# Side-chain changes in a minibinder against a Nocardia alcohol dehydrogenase domain protein

The target is an alcohol dehydrogenase catalytic domain-containing protein from Nocardia.

Target sequence: MRAVLLNAPGEIVVGEVDDAGVRDSTDAVVRVIAAGVCGTDIRAFAGRPGPVAGPACGHEFVGVVEDLGADVVTLRRGAVVVAPFMFADGVCVQCVRGVPTSCRAGGMWAVAAGGAQAEAVRVPFADGTLVPVPVDVTDERIPAVLTLADVMATGPARRYLPELLAEVLAGRLDPSPIFESTVPLTDAARGYRLMADRRATKVLVRV

Starting binder: GRDEEEREIEEMFEALLSNDDSTADEIKAKMAEIDDRMHDLFGISFFSYLSSFLQSDNPKVLRILARILRFIIQRMFADQ

Predicted starting complex, target first:
Amino acid sequence: MRAVLLNAPGEIVVGEVDDAGVRDSTDAVVRVIAAGVCGTDIRAFAGRPGPVAGPACGHEFVGVVEDLGADVVTLRRGAVVVAPFMFADGVCVQCVRGVPTSCRAGGMWAVAAGGAQAEAVRVPFADGTLVPVPVDVTDERIPAVLTLADVMATGPARRYLPELLAEVLAGRLDPSPIFESTVPLTDAARGYRLMADRRATKVLVRV
Amino acid sequence: GRDEEEREIEEMFEALLSNDDSTADEIKAKMAEIDDRMHDLFGISFFSYLSSFLQSDNPKVLRILARILRFIIQRMFADQ
Repeated sequence: MRAVLLNAPGEIVVGEVDDAGVRDSTDAVVRVIAAGVCGTDIRAFAGRPGPVAGPACGHEFVGVVEDLGADVVTLRRGAVVVAPFMFADGVCVQCVRGVPTSCRAGGMWAVAAGGAQAEAVRVPFADGTLVPVPVDVTDERIPAVLTLADVMATGPARRYLPELLAEVLAGRLDPSPIFESTVPLTDAARGYRLMADRRATKVLVRV
Repeated sequence: GRDEEEREIEEMFEALLSNDDSTADEIKAKMAEIDDRMHDLFGISFFSYLSSFLQSDNPKVLRILARILRFIIQRMFADQ
């Protein structure tokens, strides 16, 4: 499959990587509709120290469930989903207390797992991680939903995501203007340059 | 609850969001005050996780982000 790769500081390419697949019984595979570029991606692009170091890129996405491990019970193939920036098991003390960002089994895409700026992404602990979005894959509100992936980086935001999502779907909040530019996956390097040059706050990568 | 603290935070958001003429730097300064107050009250910092948005120079984008944070903060007070 095709994915955005950071091969060296300043060097974004789109290359072939192994297909995303179910590895554990709690996994999902999500076909990516849209992915976000974040400031942590831009730090890595600039050669600055941080958790994201490449080659894998991206930890913000909305997509369609393509495959499910045998133990996934809250999701169906074809469901539209949004992911927080970190995956979490959904069953440990931290997850049960509503603080999944502190999950000891958790991690971030492009750090502890593959990158989300790709055609597909493996999602560990799908039931504890993914949030279903009751829309079709063609819904024009998908960019607005994607903005919530970045907001979920705040510790408490994951807890309030269902209410935030309801406000976005009702049209009472429209954060889609935060994506000041949209690029196709094949032109991701231009998206990175726009953000690095401060010509866009956030870029949406359309897959 | 924390009714007086919630009222103080809401007044900060109203001042920020009602002024269409605010510069990006003015919006960022007010949001940093709110973040400091939330850290004092709840031991959390929103802006340490959203550092990329603090680099925006677009007041429209910053106000949108402030509305989202206001919504989250309102829910955090309601849970007290």

All structures and binding effects here were computed, not measured.

## Design 1

Three changes went into the starting binder, the first reference: isoleucine 64 to threonine, leucine 65 to aspartate and isoleucine 72 to methionine. On the target, Ile64 had touched Pro175, Pro177 and Ile178, Leu65 had touched Ile178, and Ile72 had met Ala157 and Leu164.

Predicted binding was weaker. The binder shifted, Thr64 lost target Pro177, and Met72 traded Leu164 for Pro156 and Tyr160. Asp65 landed near the target's Asp150, so charge repulsion may have contributed.

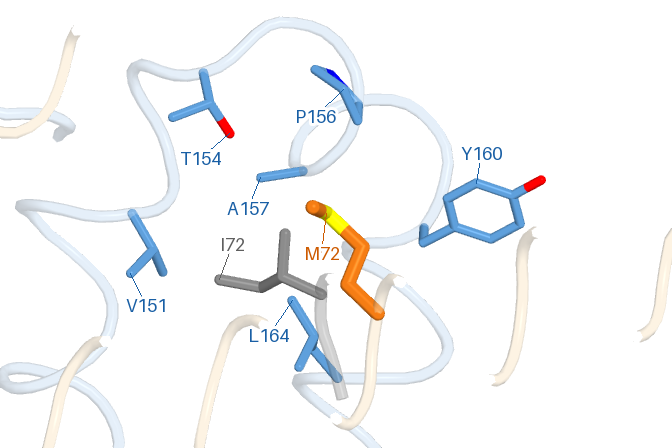
Isoleucine 72 to methionine, with the old side chain gray, the new one orange, and target residues including Pro156, Ala157, Tyr160 and Leu164 blue. These views use one predicted model apiece and draw its polar contacts as dashes; the text goes by what most predictions agree on, which may be fewer bonds.

## Design 2

This design changed tyrosine 49 to isoleucine, isoleucine 68 to lysine and methionine 76 to valine. The originals had rested on the target's Thr154, Val151/Pro175 and Pro156/Tyr160, respectively.

Predicted affinity decreased sharply, and no reliable binding arrangement emerged. Putting a charged lysine into a nonpolar patch is a plausible cause, though it was not isolated.

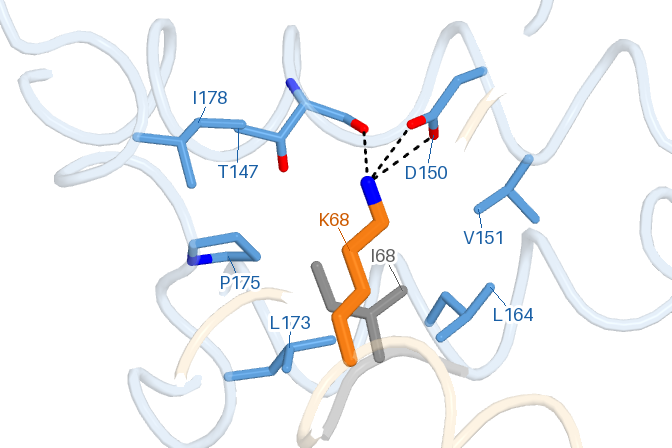
Isoleucine 68 to lysine, with target Val151, Leu173 and Pro175.

## Design 3

The changes were leucine 65 to serine, arginine 67 to aspartate and isoleucine 68 to leucine. Leu65 had contacted target Ile178, and Ile68 had contacted Val151 and Pro175. Arg67 had lain against target Leu173 and hydrogen-bonded to the Arg172 backbone.

The combination was predicted to diminish binding. Ser65 made no lasting contact, Asp67 only grazed target Leu173, and Leu68 exchanged Val151 for Leu173. The shorter side chains at 65 and 67 probably gave up useful contact.

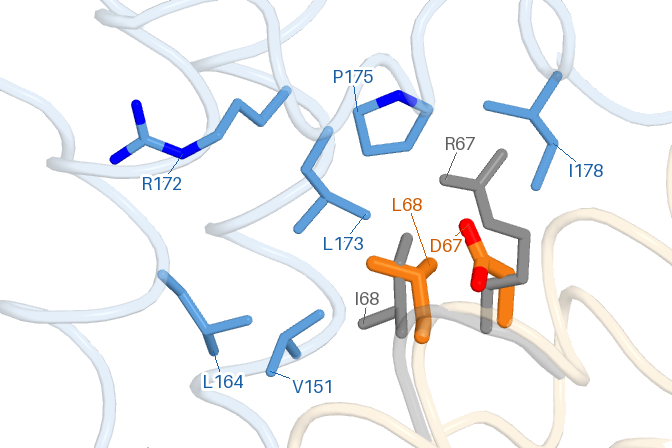
Isoleucine 68 to leucine and arginine 67 to aspartate, with target Val151, Arg172, Leu173 and Pro175.

## Design 4

Here isoleucine 64 went to lysine, isoleucine 68 to leucine and phenylalanine 71 to leucine. The isoleucines had flanked target Pro175, while Phe71 had covered Glu163, Leu164 and Glu167.

Predicted binding was much weaker, and the binder could not be placed with confidence. A charge against the target's prolines and the loss of the aromatic ring could each have hurt.

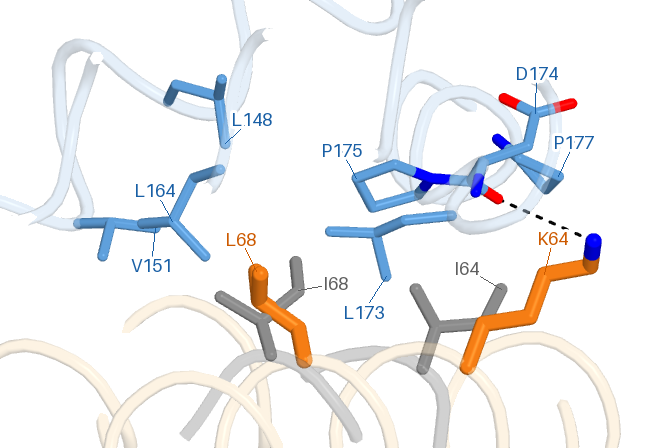
Isoleucine 68 to leucine and isoleucine 64 to lysine, with target Val151, Leu173, Pro175 and Pro177.

## Design 5

Tyrosine 49, which had touched target Thr154, became glutamate. Valine 61, against target Ile178 and Glu180, became isoleucine.

Predicted affinity was essentially unchanged, and the reference stayed. Glu49 kept target Thr154 and added Ala153, while Ile61 added Thr201. The binder's Leu65 lost Ile178, so gains and losses may have balanced.

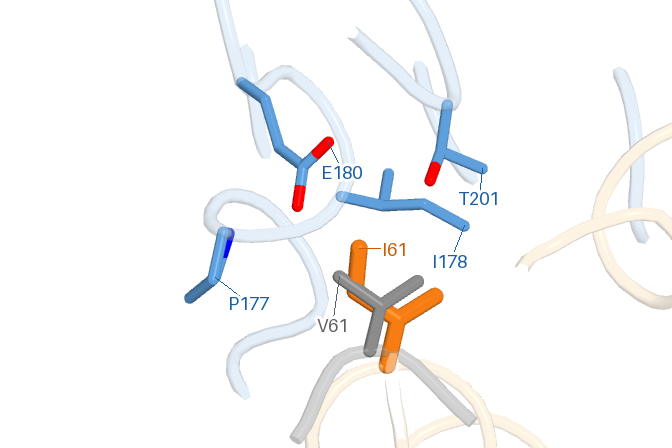
Valine 61 to isoleucine, with target Ile178, Glu180 and Thr201.

## Design 6

This design combined aspartate 57 to glutamine, valine 61 to arginine and phenylalanine 71 to tryptophan. Asp57 had no regular target partner, Val61 had met Ile178 and Glu180, and Phe71 had met Glu163, Leu164 and Glu167.

Together they were predicted to diminish binding greatly. Gln57 remained unengaged, Arg61 added target Thr201, and Trp71 added Tyr160 and Leu173. However, the binder's Ser56 lost its hydrogen bond to Thr201, and Leu65 lost Ile178. The bulkier side chains may have disturbed their neighbors' fit.

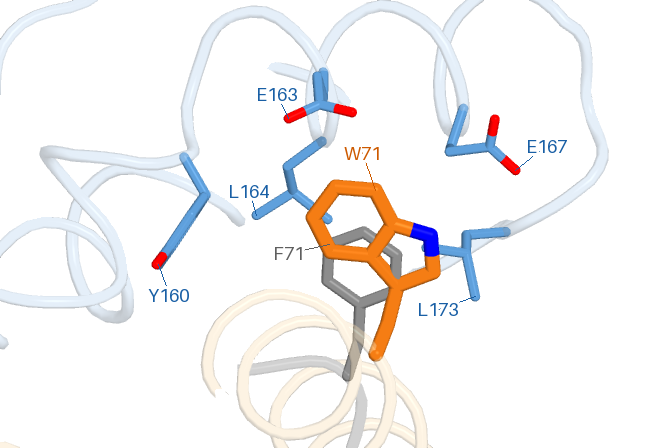
Phenylalanine 71 to tryptophan, with target Tyr160, Glu163, Leu164, Glu167 and Leu173.

## Design 7

The changes were leucine 50 to tyrosine, isoleucine 64 to threonine and arginine 75 to lysine. Leu50 had made no consistent contact, and Ile64 had sat on target Pro175, Pro177 and Ile178. Arg75 had leaned on target Tyr160 and formed a salt bridge with Glu163.

Predicted binding was stronger, and this became the reference. Thr64 and Lys75 preserved their predecessors' contacts, while Tyr50 reached target Val151. Nearby, the binder's Phe53 gained Val151 and Tyr49 gained Gly155 and Pro156, although Leu65 and Ile68 each lost a partner. Broader aromatic packing from the binder's third helix may explain the gain, but no change was tested alone.

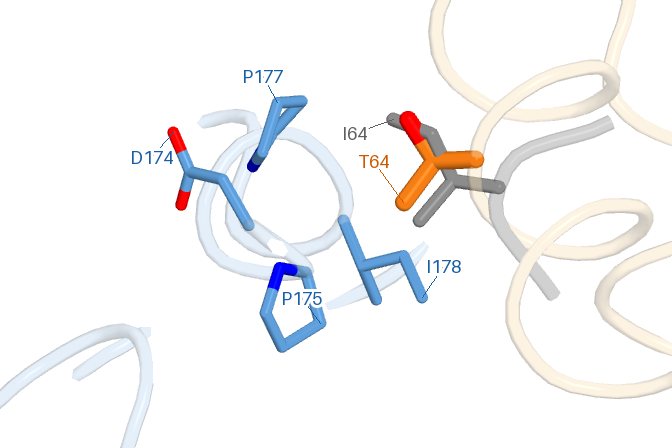
Isoleucine 64 to threonine, with target Pro175, Pro177 and Ile178.

## Design 8

Next came phenylalanine 53 to tyrosine and isoleucine 68 to valine. In the new reference, Phe53 had touched target Val151, Ile178, Thr201 and Lys202, and Ile68 had touched Met152 and Pro175.

Predicted affinity increased, so both changes were carried into the next reference. Tyr53 kept every partner except Val151, Val68 swapped Met152 for Leu173, and the binder's Ile44 touched target Pro156. Tyrosine's hydroxyl may suit the polar surroundings of Thr201 and Lys202, but the contacts do not clearly explain the gain.

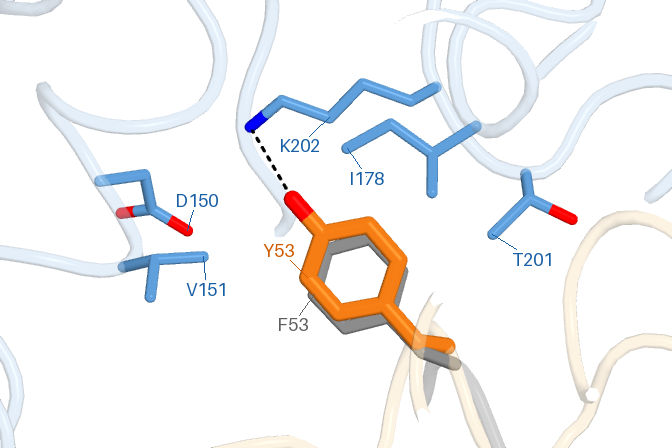
Phenylalanine 53 to tyrosine, with target Val151, Ile178, Thr201 and Lys202.

## Design 9

This design changed tyrosine 49 to glutamine, serine 51 to glutamine and valine 68 to isoleucine. Tyr49 had spanned target Thr154, Gly155 and Pro156, Ser51 had no stable partner, and Val68 had met Leu173 and Pro175.

Predicted binding came out weaker. Gln49 kept only target Thr154, Gln51 found no partner, and Ile68 traded Leu173 for Val151. The binder's Thr64 lost Pro177 and Ile72 lost Tyr160. These small losses may have added up, with no single change clearly responsible.

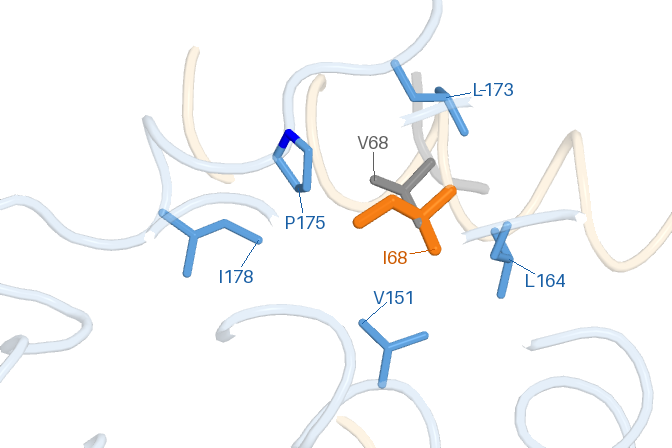
Valine 68 to isoleucine, with target Val151, Leu173 and Pro175.

## Design 10

Isoleucine 44 went to alanine, glutamine 55 to lysine and isoleucine 72 to arginine. On the target, Ile44 had touched Pro156, Gln55 had hydrogen-bonded to Arg198, and Ile72 had nestled against Ala157, Tyr160 and Leu164.

Predicted affinity decreased. Ala44 lost contact, Lys55 only brushed Arg198, and Arg72 gave up its packing for a hydrogen bond to the target's Met152 backbone. That bond was probably poor compensation for putting a charge at a hydrophobic site, and lysine is an unfavorable neighbor for arginine.

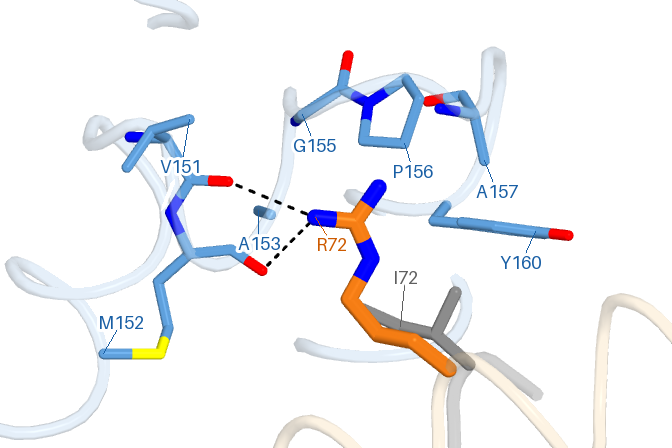
Isoleucine 72 to arginine, with target Met152, Ala157 and Tyr160.

## Design 11

Glutamine 55, hydrogen-bonded to target Arg198, became serine. Valine 61, against target Ile178, Glu180 and Thr201, became isoleucine.

Predicted binding held about level, leaving the reference in place. Ser55 hardly reached Arg198, Ile61 lost Thr201, and the binder's Thr64 lost Pro177 and Ile178. The hydrogen bond from position 55 therefore appeared dispensable.

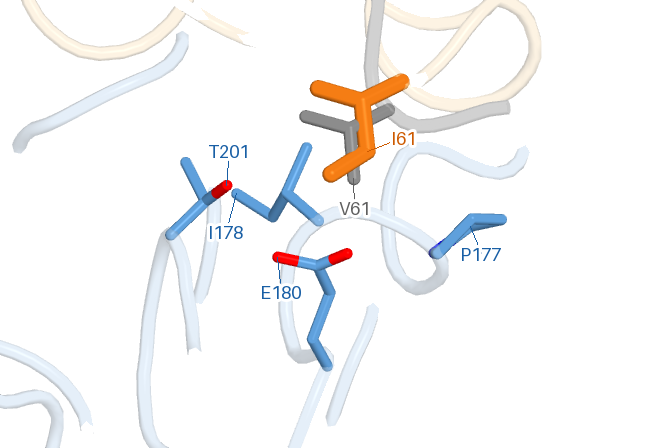
Valine 61 to isoleucine, with target Ile178, Glu180 and Thr201.

## Design 12

The changes were tyrosine 49 to glutamine and serine 52 to glutamine. Tyr49 had covered target Thr154 through Pro156, while Ser52 had just skimmed Thr201.

Predicted affinity showed no clear change, and neither change was kept. Gln49 made only faint contacts, but Gln52 hydrogen-bonded to the target backbone at Gly39 and Thr201. The new bonds may have offset the lost ring, or the ring may have mattered little.

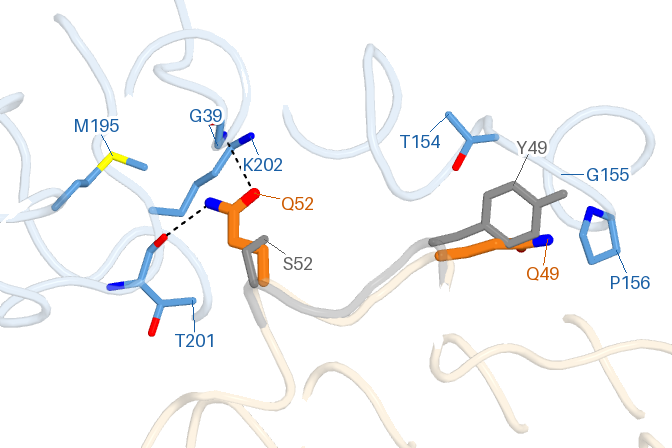
Tyrosine 49 to glutamine and serine 52 to glutamine, with target Gly39, Thr154, Pro156 and Thr201.

## Design 13

This design took tyrosine 53 to phenylalanine, valine 61 to phenylalanine and aspartate 79 to threonine. Tyr53 and Val61 had shared target Ile178 and Thr201, also touching Lys202 and Glu180, respectively. Asp79 had hydrogen-bonded to target Tyr160.

Predicted binding was far weaker. Thr79 kept the hydrogen bond, but Phe53 left Ile178 and Thr201 to lie against Asp150 and Lys202, and Phe61 lost Glu180. Since phenylalanine at 53 had been workable earlier, crowding by the ring at 61 is a likely contributor.

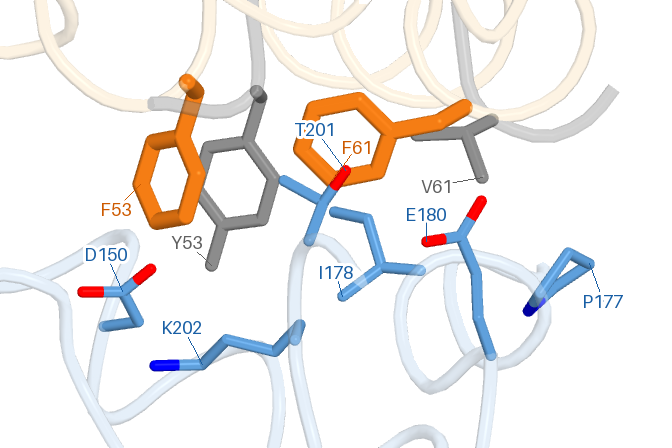
Tyrosine 53 to phenylalanine and valine 61 to phenylalanine, with target Asp150, Ile178, Glu180, Thr201 and Lys202.

## Design 14

Arginine 67, in slight contact with target Leu173, became tyrosine. Lysine 75, against target Tyr160 and Glu163, returned to arginine.

The pair was predicted to diminish binding severely. Tyr67 had no lasting contact, while Arg75 stayed on Tyr160 and formed a salt bridge with Glu163. The binder's Ile44 lost Pro156 and Ile72 lost Tyr160, but the contacts do not account for so large a drop.

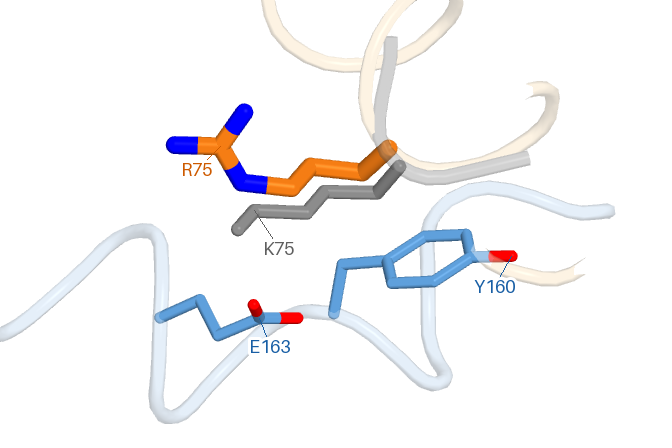
Lysine 75 to arginine, with target Tyr160 and Glu163.

## Design 15

The changes were arginine 37 to lysine and valine 68 to isoleucine. Arg37 had no steady partner, and Val68 had touched target Leu173 and Pro175.

Predicted binding was about the same, so the reference stood. Lys37 stayed unengaged, Ile68 added target Val151 and Met152, and the binder's Thr64 lost Pro177. Either branched side chain seemed acceptable at 68, which suggests that Tyr53 mattered more in design 8.

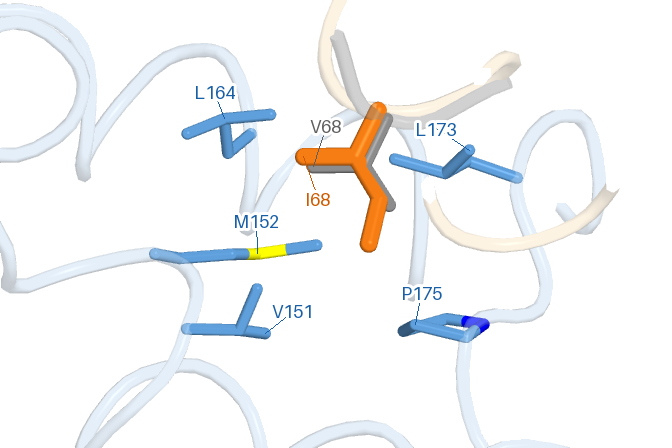
Valine 68 to isoleucine, with target Val151, Met152, Leu173 and Pro175.

## Design 16

This design combined valine 61 to isoleucine, arginine 67 to glutamine and valine 68 to isoleucine. Val61 had contacted target Ile178, Glu180 and Thr201, Arg67 had grazed Leu173, and Val68 had met Leu173 and Pro175.

Predicted affinity decreased. Ile61 lost Thr201, Ile68 kept only Pro175, and Gln67 still grazed Leu173. The binder's Asn58 lost its hydrogen bond to Glu180, and Tyr49 lost Gly155 and Pro156. Each isoleucine had been tolerated elsewhere, pointing to their combined bulk or the loss of Arg67.

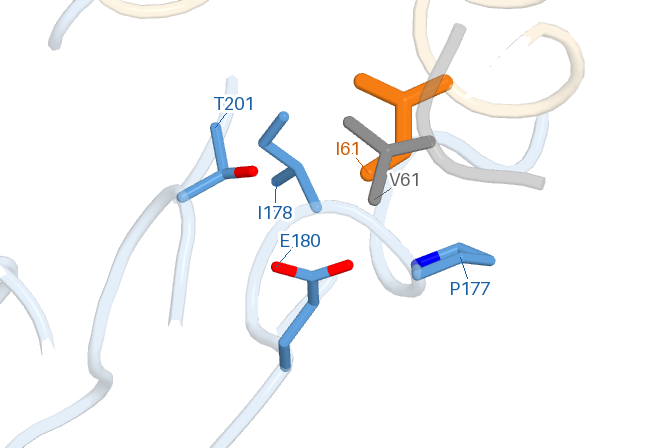
Valine 61 to isoleucine, with target Ile178, Glu180 and Thr201.

## What the target wants

Design 8 was the best overall, with a confidently modelled interface and stronger predicted binding than the start. It carried Tyr50, Tyr53, Thr64, Val68 and Lys75.

Final binder: GRDEEEREIEEMFEALLSNDDSTADEIKAKMAEIDDRMHDLFGISFFSYYSSYLQSDNPKVLRTLARVLRFIIQKMFADQ

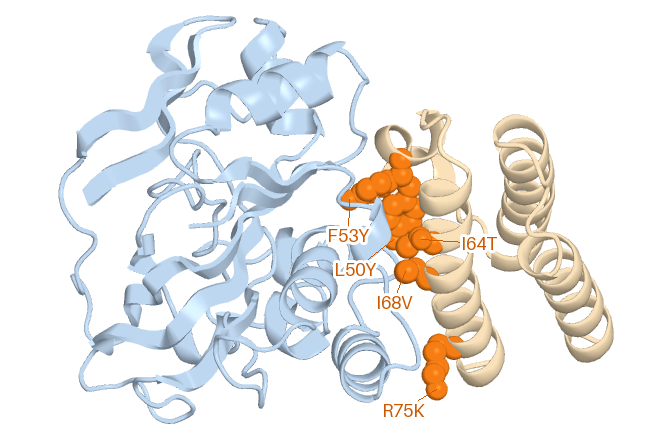
The final complex, with the target pale blue, the binder pale orange and the changed side chains as orange spheres.

The predictions favored compact side chains along the binder's fourth helix: Val61, Thr64 and valine or isoleucine at 68, facing the target's Leu173, Pro175, Pro177 and Ile178. Further along, they favored keeping Phe71 and Ile72 around target Leu164, with Lys75, Met76 and Asp79 against Tyr160.

On the third helix, they favored aromatic rings, with Tyr50 on target Val151 and Tyr53 on Ile178, Thr201 and Lys202. The binder's Tyr49 and Gln55 were more replaceable. In the adjoining loop, Ser56 and Asn58 supplied hydrogen bonds to target Thr201 and Glu180.

The predictions disfavored designs with charges at binder positions 64, 65, 68 or 72, large side chains at 61, or replacements for Arg67 or Phe71. These changes always came with others, so each warning is an inference.